Interviewer: The target is a Streptomyces NUDIX hydrolase: MQPAPDHIPDAPARHADGAFDLARTRPETVTAPIARSPVTAKQPPPHLPREEWLAAIARPYTGTCVLLTDDEGRVLIVKPTYRAGWQFPGGTVDHGEDPETCARRELAEETGLDRPMYGILTVTWTPAGARLGGPAINLVFDAGIVPAGTPVLLPEHELEAHRWANPADAEQLLLSSGVQRLRAALRARATGTVQMLRIDDC

The starting nanobody, numbered sequentially, is: QLQLVESGGGLVQAGGSMRLSCAASRNIKYMLMGWHRQAPGKQRELVAKIRRDNTYYADSVKGRFTISRDNTKNTVYLQMNSLKVEDTAVYYCAARYSSEFEYYWGQGTQVTVSS

The two are predicted to dock like this:
């Protein structure tokens, strides 16, 4: 016998402007360190030229996707026409939008479902590798739970298929990075703790 | 793999109009397509982008420039009206799929607006 989850947790508290209310999650007071050394009187280093500075800092690509499940515990995955593997609904953050806006936009465009994001489940760092010239951050957002049988409207010719798959079946269809994200995202939803991942670009 | 070829640039007087074209070697219907520009001594900046039915324009060109595409010709266009000297730049076509991070770039076409 495996108990079904009763419901997903409520979305994290937000201020009226949409920012997460971090004061409700602060677990302890941080004591400021006692300064033991006086400030040494050194000349400040010269500022780097802007282009040198930009080359010296990490500027990752940012991707988003969503975990959307039905009330039978099945996960929504989609199959693009232009790529071999199955994936979560999602995409890359465009100029002029933040990651939460991107996740909501991509979900609506790819499935016809307009849903609020209930917070972040996973953050994945991918170092630069064979396919990417720079590092990437991927965020999995929680899109919540919908009734089984909820219609999905795919954009014609962009996505060729969708599936509501239990987690085991989803793992058979997702690429290995998607499997790692799925497992972490489900754990994050169950525990209420964002999962941090490192997934190499291979 | 994907090749983008810009055309239509040249010299134009301020207040004039010009249309740039970008021919793609593959189907562009579901790609994010855009135009960027780089003036001498400046960083490349986004001018306009289009994905499906949605368009975006930089504030500096809003109301003067229009991005459009013809999926049957795999071509995206930038109609530039009311041109200003500040619009002088090399204009680049850019493309990617929704789930890709990096853009494919064309070689660029020079637009020079004379006073």
């Amino acid at each position: 016998m495996q108990p079904a989850p009763d419901h997903i947790p409520d979305a994290p508290a937000r201020h009226a402007d949409g920012a997460f209310d971090l004061a409700r999650t602060r677990p302890e007071t941080v004591t400021a360190p006692i300064a033991r050394s006086p400030v040494t009187a050194k000349q400040p280093p010269p500022h780097l030229p802007r282009e040198e500075w930009l080359a010296a800092i990490a500027r990752p690509y940012t991707g988003t996707c969503v975990l959307l499940t039905d009330d039978e515990g099945r996960v929504l995955i989609v199959k693009p026409t232009y790529r071999a593997g199955w994936q979560f609904p999602g995409g890359t953050v465009d100029h002029g939008e933040d990651p939460e806006t991107c996740a909501r936009r991509e979900l609506a465009e790819e499935t016809g479902l307009d849903r609020p994001m209930y917070g972040i489940l996973t953050v994945t760092w991918t170092p630069a590798g064979a396919r990417l010239g720079g590092p990437a951050i991927n965020l999995v957002f929680d899109a919540g739970i919908v009734p089984a049988g909820t219609p999905v409207l795919l954009p014609e010719h962009e996505l060729e298929a969708h599936r509501w798959a239990n987690p085991a079946d989803a793992e058979q269809l997702l690429l290995s990075s998607g499997v790692q994200r799925l497992r972490a995202a489900l754990r994050a939803r169950a525990t209420g703790t964002v999962q941090m991942l490192r997934i190499d670009d291979c | 793999q994907l090749q983008l070829v810009e055309s239509g640039g040249g010299l134009v007087q301020a207040g004039g109009s010009m249309r740039l074209s970008c021919a793609a070697s593959r189907n562009i219907k579901y790609m994010l397509m855009g135009w960027h520009r780089q003036a001498p001594g400046k960083q490349r900046e986004l001018v306009a982008k289009i994905r499906r039915d949605n368009t975006y324009y930089a504030d500096s060109v809003k109301g003067r420039f229009t991005i459009s595409r013809d999926n049957t010709k795999n071509t995206v266009y930038l109609q530039m009206n009311s041109l200003k000297v500040e619009d002088t730049a090399v204009y680049y076509c850019a493309a990617r799929y929704s789930s890709e991070f990096e853009y494919y770039w064309g070689q660029g076409t020079q637009v020079t607006v004379s006073s």

Designer: Every binding verdict here is computed from predicted structures, with neither structures nor outcomes measured.

Interviewer: The binder's Glu100, in CDR3, hydrogen-bonds through its backbone to target Thr92. Does Glu100Asp bind more tightly than the parent sequence?

Designer: No, less tightly, by prediction. The candidate has no reliable pose, so contacts don't explain why.

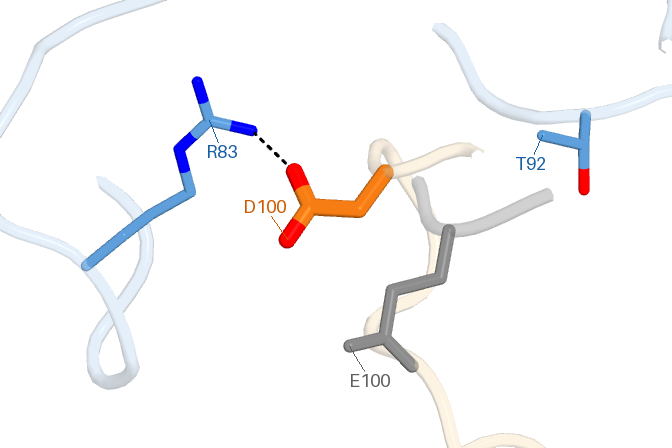
Glu100Asp, with the old side chain gray, the new one orange, and target Arg83 and Thr92 blue. Each close-up shows one of several predicted models, with close polar atoms joined by dashes; the text counts only contacts that most of the models share.

Interviewer: Tyr30, in CDR1, lies against target Glu156, His157 and Glu158, hydrogen-bonding to Glu156's backbone. Does Tyr30Arg compromise recognition?

Designer: Yes, predicted recognition suffers, and the placement becomes uncertain. Despite the nearby acids, a ring may suit this loop better than a flexible positive chain.

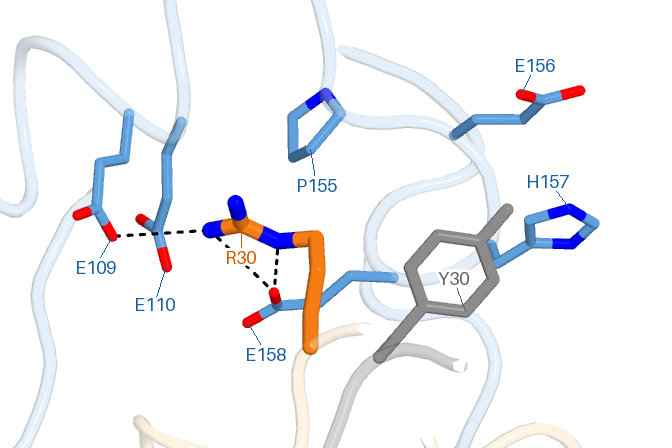
Tyr30Arg with target Glu156, His157 and Glu158.

Interviewer: Ser98, in CDR3, makes backbone hydrogen bonds with target Thr92. Is Ser98Met likely to strengthen binding?

Designer: No, it is predicted to weaken it. No dependable pose emerges; perhaps methionine is too bulky where the backbones meet.

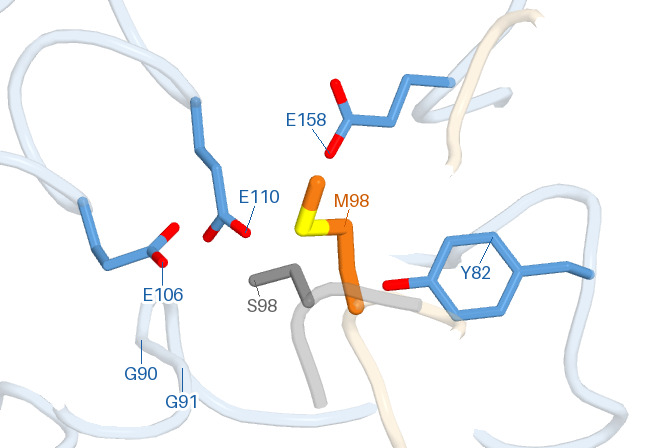
Ser98Met overlaid on the earlier pose, with target Tyr82, Gly90 and Gly91.

Interviewer: Tyr97, in CDR3, rests against target Tyr82. What happens with Tyr97Ile?

Designer: Predicted binding decreases, and the pose is unsettled. A branched aliphatic chain may be a poor substitute for the ring.

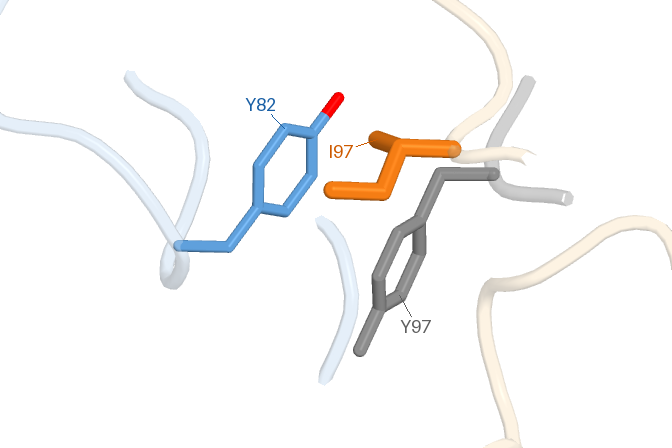
Tyr97Ile with target Tyr82.

Interviewer: Does Tyr97Phe, which keeps a ring for target Tyr82, cost anything?

Designer: Yes, modelled binding falls, again without a trustworthy pose. Only the hydroxyl is removed, which suggests that polarity matters here too.

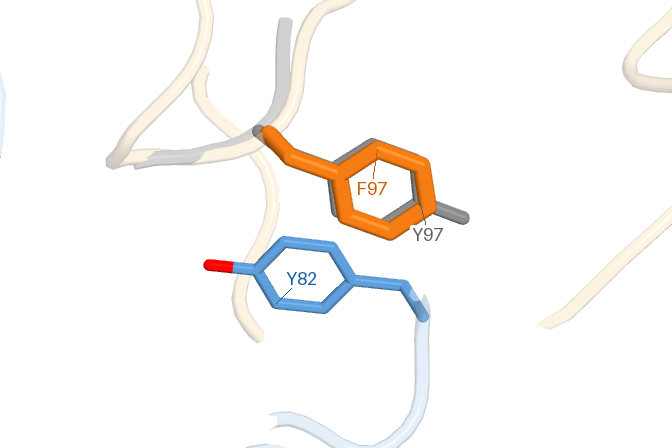
Tyr97Phe with target Tyr82.

Interviewer: Ser99, in CDR3, hydrogen-bonds to target Arg83. Is Ser99Arg a gain, a loss or neutral?

Designer: A predicted gain, and it joins the parent sequence. Arginine lies along target Gln87, Pro89 and Gly90, hydrogen-bonds to Gln87 and Phe88's backbone, and forms a salt bridge with Glu110. Its reach and charge probably outweigh the contacts lost between binder Tyr30 and target Glu156, and between binder Leu46 and target His95.

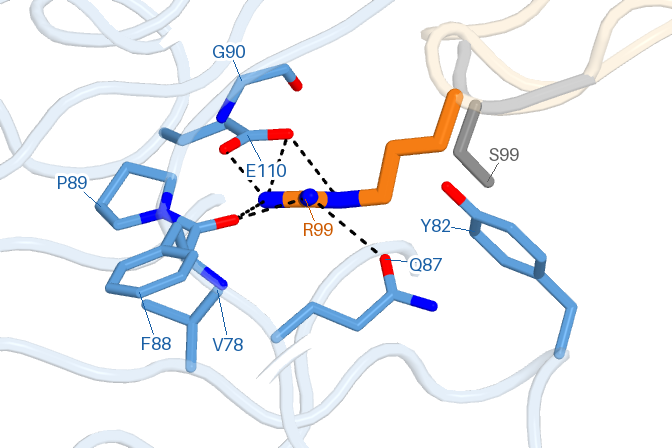
Ser99Arg with target Gln87, Phe88, Pro89, Gly90 and Glu110.

Interviewer: Phe101, in CDR3, nestles among target Tyr61, Thr62, Gly63, Thr92, Leu132 and Ala136. Does Phe101Leu bind more tightly?

Designer: No, less tightly in the model. Leucine no longer reaches target Thr62, Gly63 or Ala136, so it probably underfills this patch.

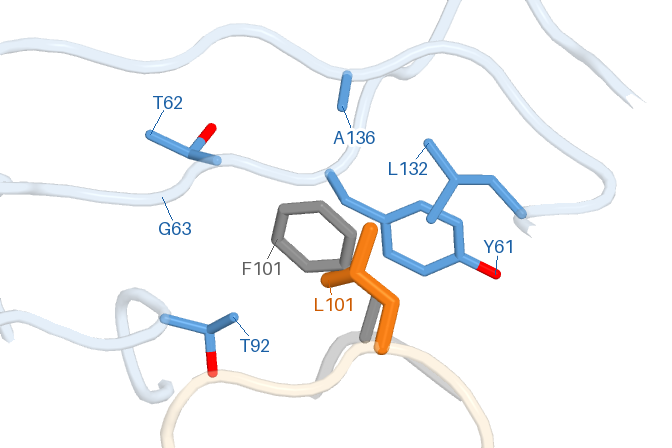
Phe101Leu with target Tyr61, Thr62, Gly63, Thr92, Leu132 and Ala136.

Interviewer: Back at the binder ring touching target Tyr82, does Tyr97His compromise recognition?

Designer: No, predicted recognition is about the same, and tyrosine stays. Histidine keeps that contact and hydrogen-bonds to target Glu158, while binder Ser98 loses its bond there. A polar ring seems sufficient.

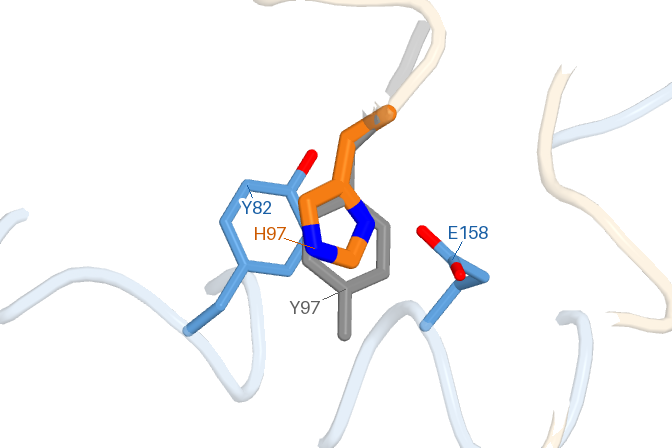
Tyr97His with target Tyr82 and Glu158.

Interviewer: Binder Glu100 still holds target Thr92 through its backbone. With Ser99Arg present, is Glu100Asp likely to strengthen binding?

Designer: Yes, the prediction improves, and the change is kept. Aspartate retains the backbone bond and adds a salt bridge to target Arg83. The same change hurt earlier, so binder Arg99 may position the loop to suit the shorter acid.

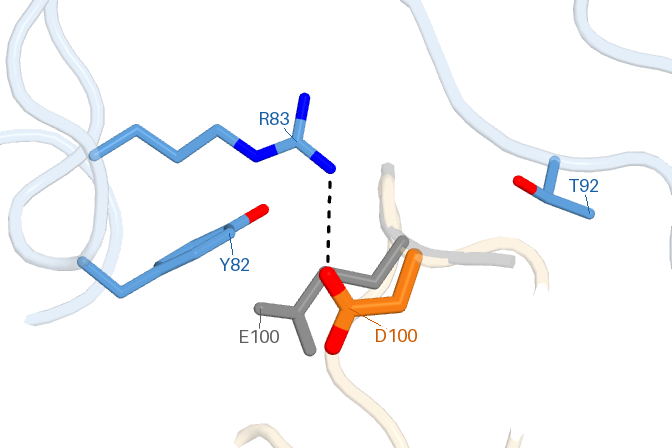
Glu100Asp with target Tyr82, Arg83 and Thr92.

Interviewer: In this parent sequence, Tyr97 still meets target Tyr82. What happens with Tyr97His now?

Designer: Predicted binding stays about level. Histidine touches target Tyr82, this time without the bond to Glu158. Tyrosine remains.

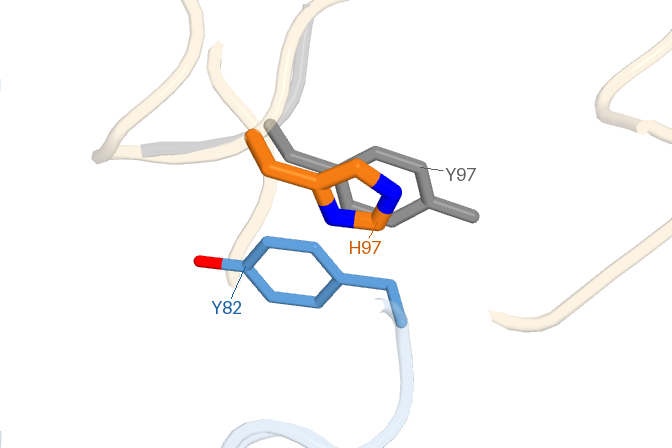
Tyr97His with target Tyr82.

Interviewer: Binder Arg99 now touches target Pro80, Tyr82 and Gln87, hydrogen-bonds with Arg83, Gln87, Phe88 and Thr92, and pairs with Glu110. Does Arg99Met cost anything?

Designer: Yes, a great deal of predicted binding, with no reliable pose. Methionine is long but uncharged, so length alone seems inadequate.

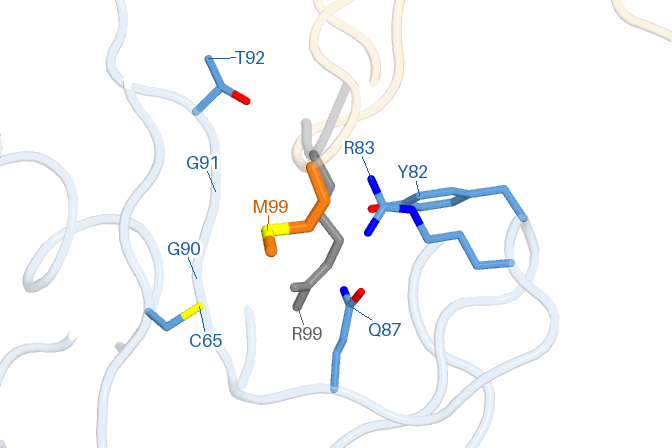
Arg99Met with target Tyr82, Arg83, Gln87 and Thr92.

Interviewer: How would you label Arg99Tyr, replacing that same arginine?

Designer: A large predicted loss, and the placement is uncertain. A hydroxyl presumably cannot replace arginine's charge and spread of hydrogen-bond donors.

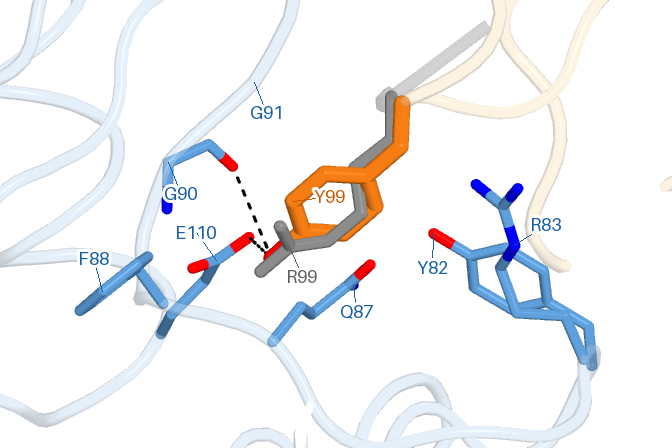
Arg99Tyr with target Gln87, Phe88 and Glu110.

Interviewer: And does Arg99Phe bind more tightly than the parent sequence?

Designer: No, far less tightly, as computed, and without a settled pose. Hydrophobic bulk appears no substitute for the polar network.

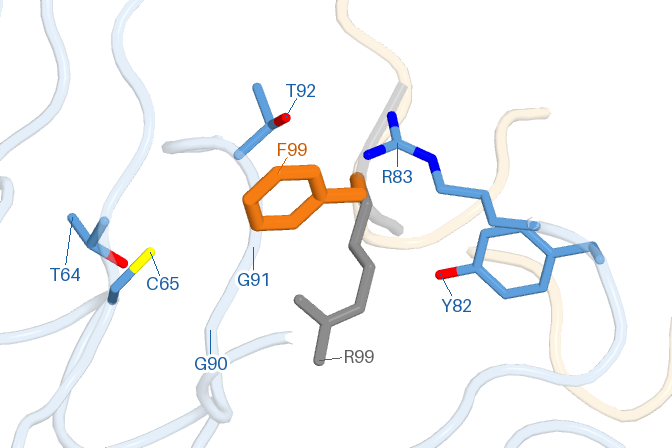
Arg99Phe with target Tyr82, Arg83, Gly90 and Thr92.

Interviewer: Arg52, in CDR2, leans on target Glu109 and forms salt bridges with it and Glu158. Does Arg52Lys compromise recognition?

Designer: No, predicted recognition is essentially unaffected, and the change isn't kept. Lysine only grazes those acids, suggesting that the bridges contribute little overall.

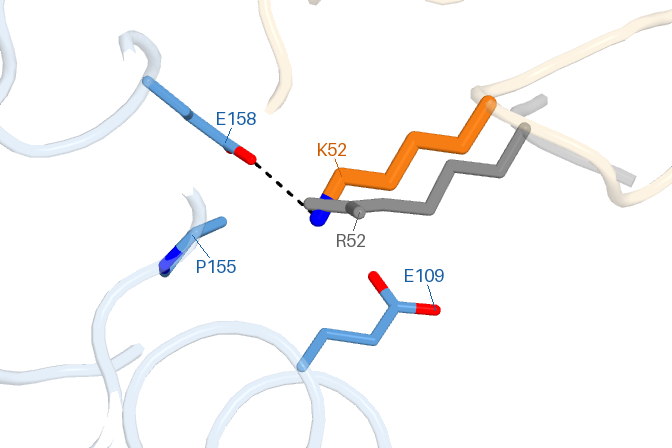
Arg52Lys with target Glu109, Pro155 and Glu158.

Interviewer: Arg52Glu reverses the charge facing those target acids. Is it likely to strengthen binding?

Designer: Yes, by prediction, and it is carried forward. Glutamate settles against target Pro155, His157 and Glu158, hydrogen-bonding to His157's side chain and the backbones of His157 and Glu158. Binder Arg51 also gains a salt bridge to target Glu110. These contacts plausibly outweigh repulsion from target Glu158.

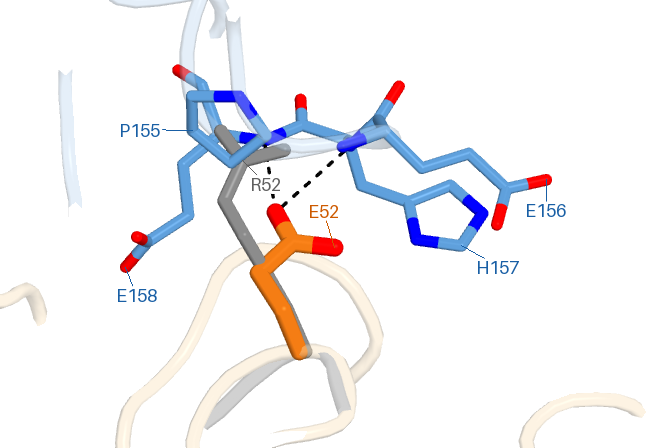
Arg52Glu, the old binder overlaid on the new pose, with target Pro155 through Glu158.

Interviewer: Binder Arg99 now engages target Pro80, Tyr82, Gln87, Phe88 and Glu110. What happens with Arg99Thr?

Designer: Predicted binding drops sharply, leaving no dependable pose. Threonine probably lacks both the reach and the charge.

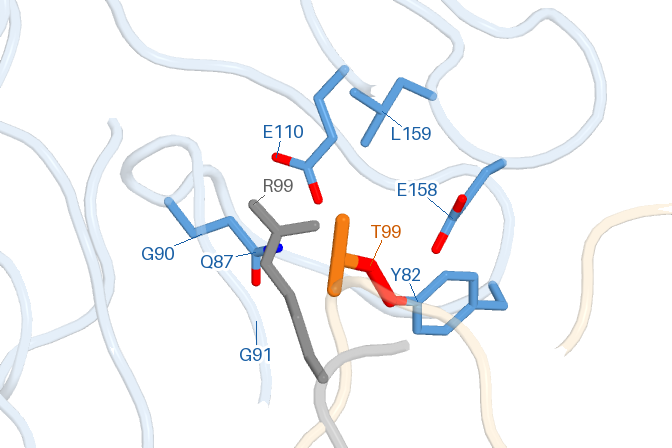
Arg99Thr with target Tyr82, Gln87 and Glu110.

Interviewer: Arg51, in CDR2, forms salt bridges with target Glu106, Glu109, Glu110 and Glu158, though it sits near Arg105. Does Arg51Asn cost anything?

Designer: Yes, the predicted loss is large. Asparagine makes no consistent contact, and binder Lys49 loses its bridge to target Asp94. The acidic cluster probably needs a long, positive partner.

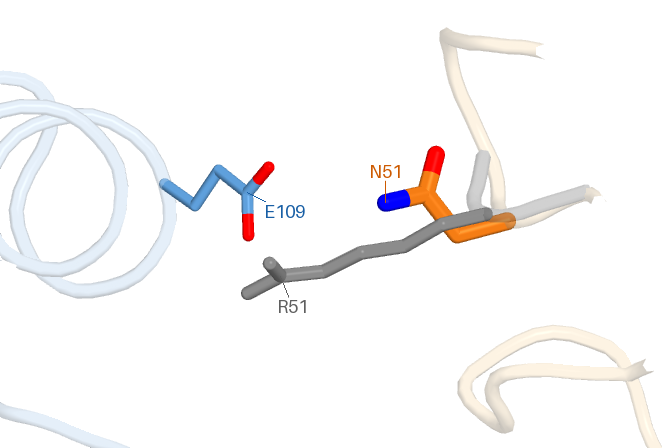
Arg51Asn, the old binder overlaid on the new pose, with target Glu109.

Interviewer: Lys29, in CDR1, touches target His157. Is Lys29Ser a gain, a loss or neutral?

Designer: Roughly neutral in the prediction, so lysine stays. Serine keeps the contact, which suggests that it needs neither length nor charge.

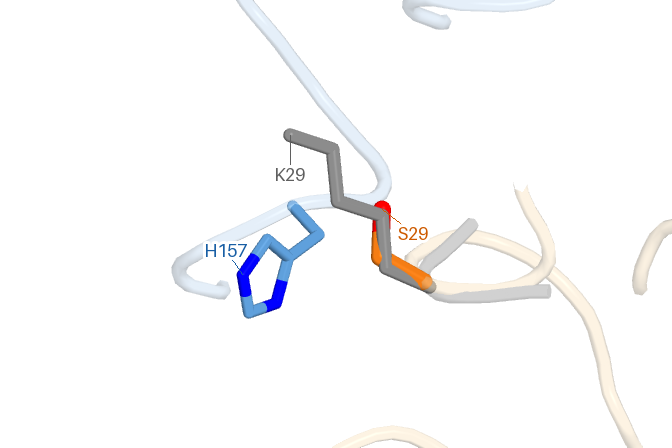
Lys29Ser with target His157.

Interviewer: Which candidate comes out best overall?

Designer: Arg52Glu+Ser99Arg+Glu100Asp. It is predicted to bind far better than the starting nanobody, with moderate confidence in the interface. Its sequence is: QLQLVESGGGLVQAGGSMRLSCAASRNIKYMLMGWHRQAPGKQRELVAKIREDNTYYADSVKGRFTISRDNTKNTVYLQMNSLKVEDTAVYYCAARYSRDFEYYWGQGTQVTVSS

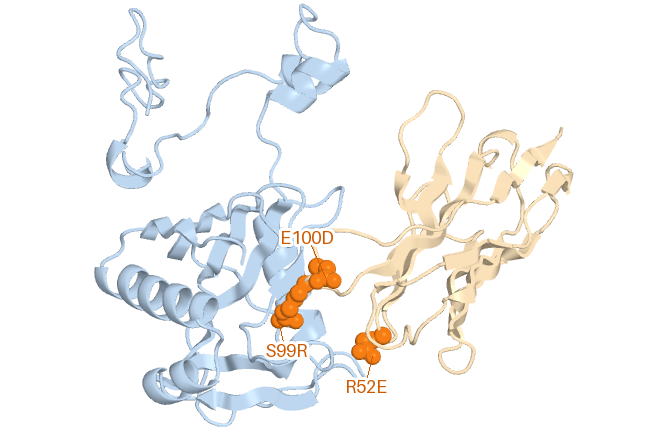
The whole final complex, target pale blue and binder pale orange, with Arg52Glu+Ser99Arg+Glu100Asp as orange spheres.

Interviewer: What does this target want from a binder?

Designer: The predictions favor arginines at binder positions 51 and 99, the first facing the target's glutamate cluster and the second reaching its Gln87, Phe88 and Glu110. In CDR3 they also favor a polar ring at 97 against target Tyr82, a small serine at 98 beside target Thr92, and phenylalanine at 101 in the patch around target Tyr61 and Leu132. Aspartate at binder position 100 pairs with target Arg83, but helps only once binder Arg99 is present. Glutamate at binder position 52 suits the target's His157 loop despite the nearby acids, so charge alone is a poor guide.

Above all, the predictions argue against neutral replacements for either key arginine. They also disfavor arginine at binder position 30, purely hydrophobic side chains at 97, methionine at 98 and the smaller leucine at 101.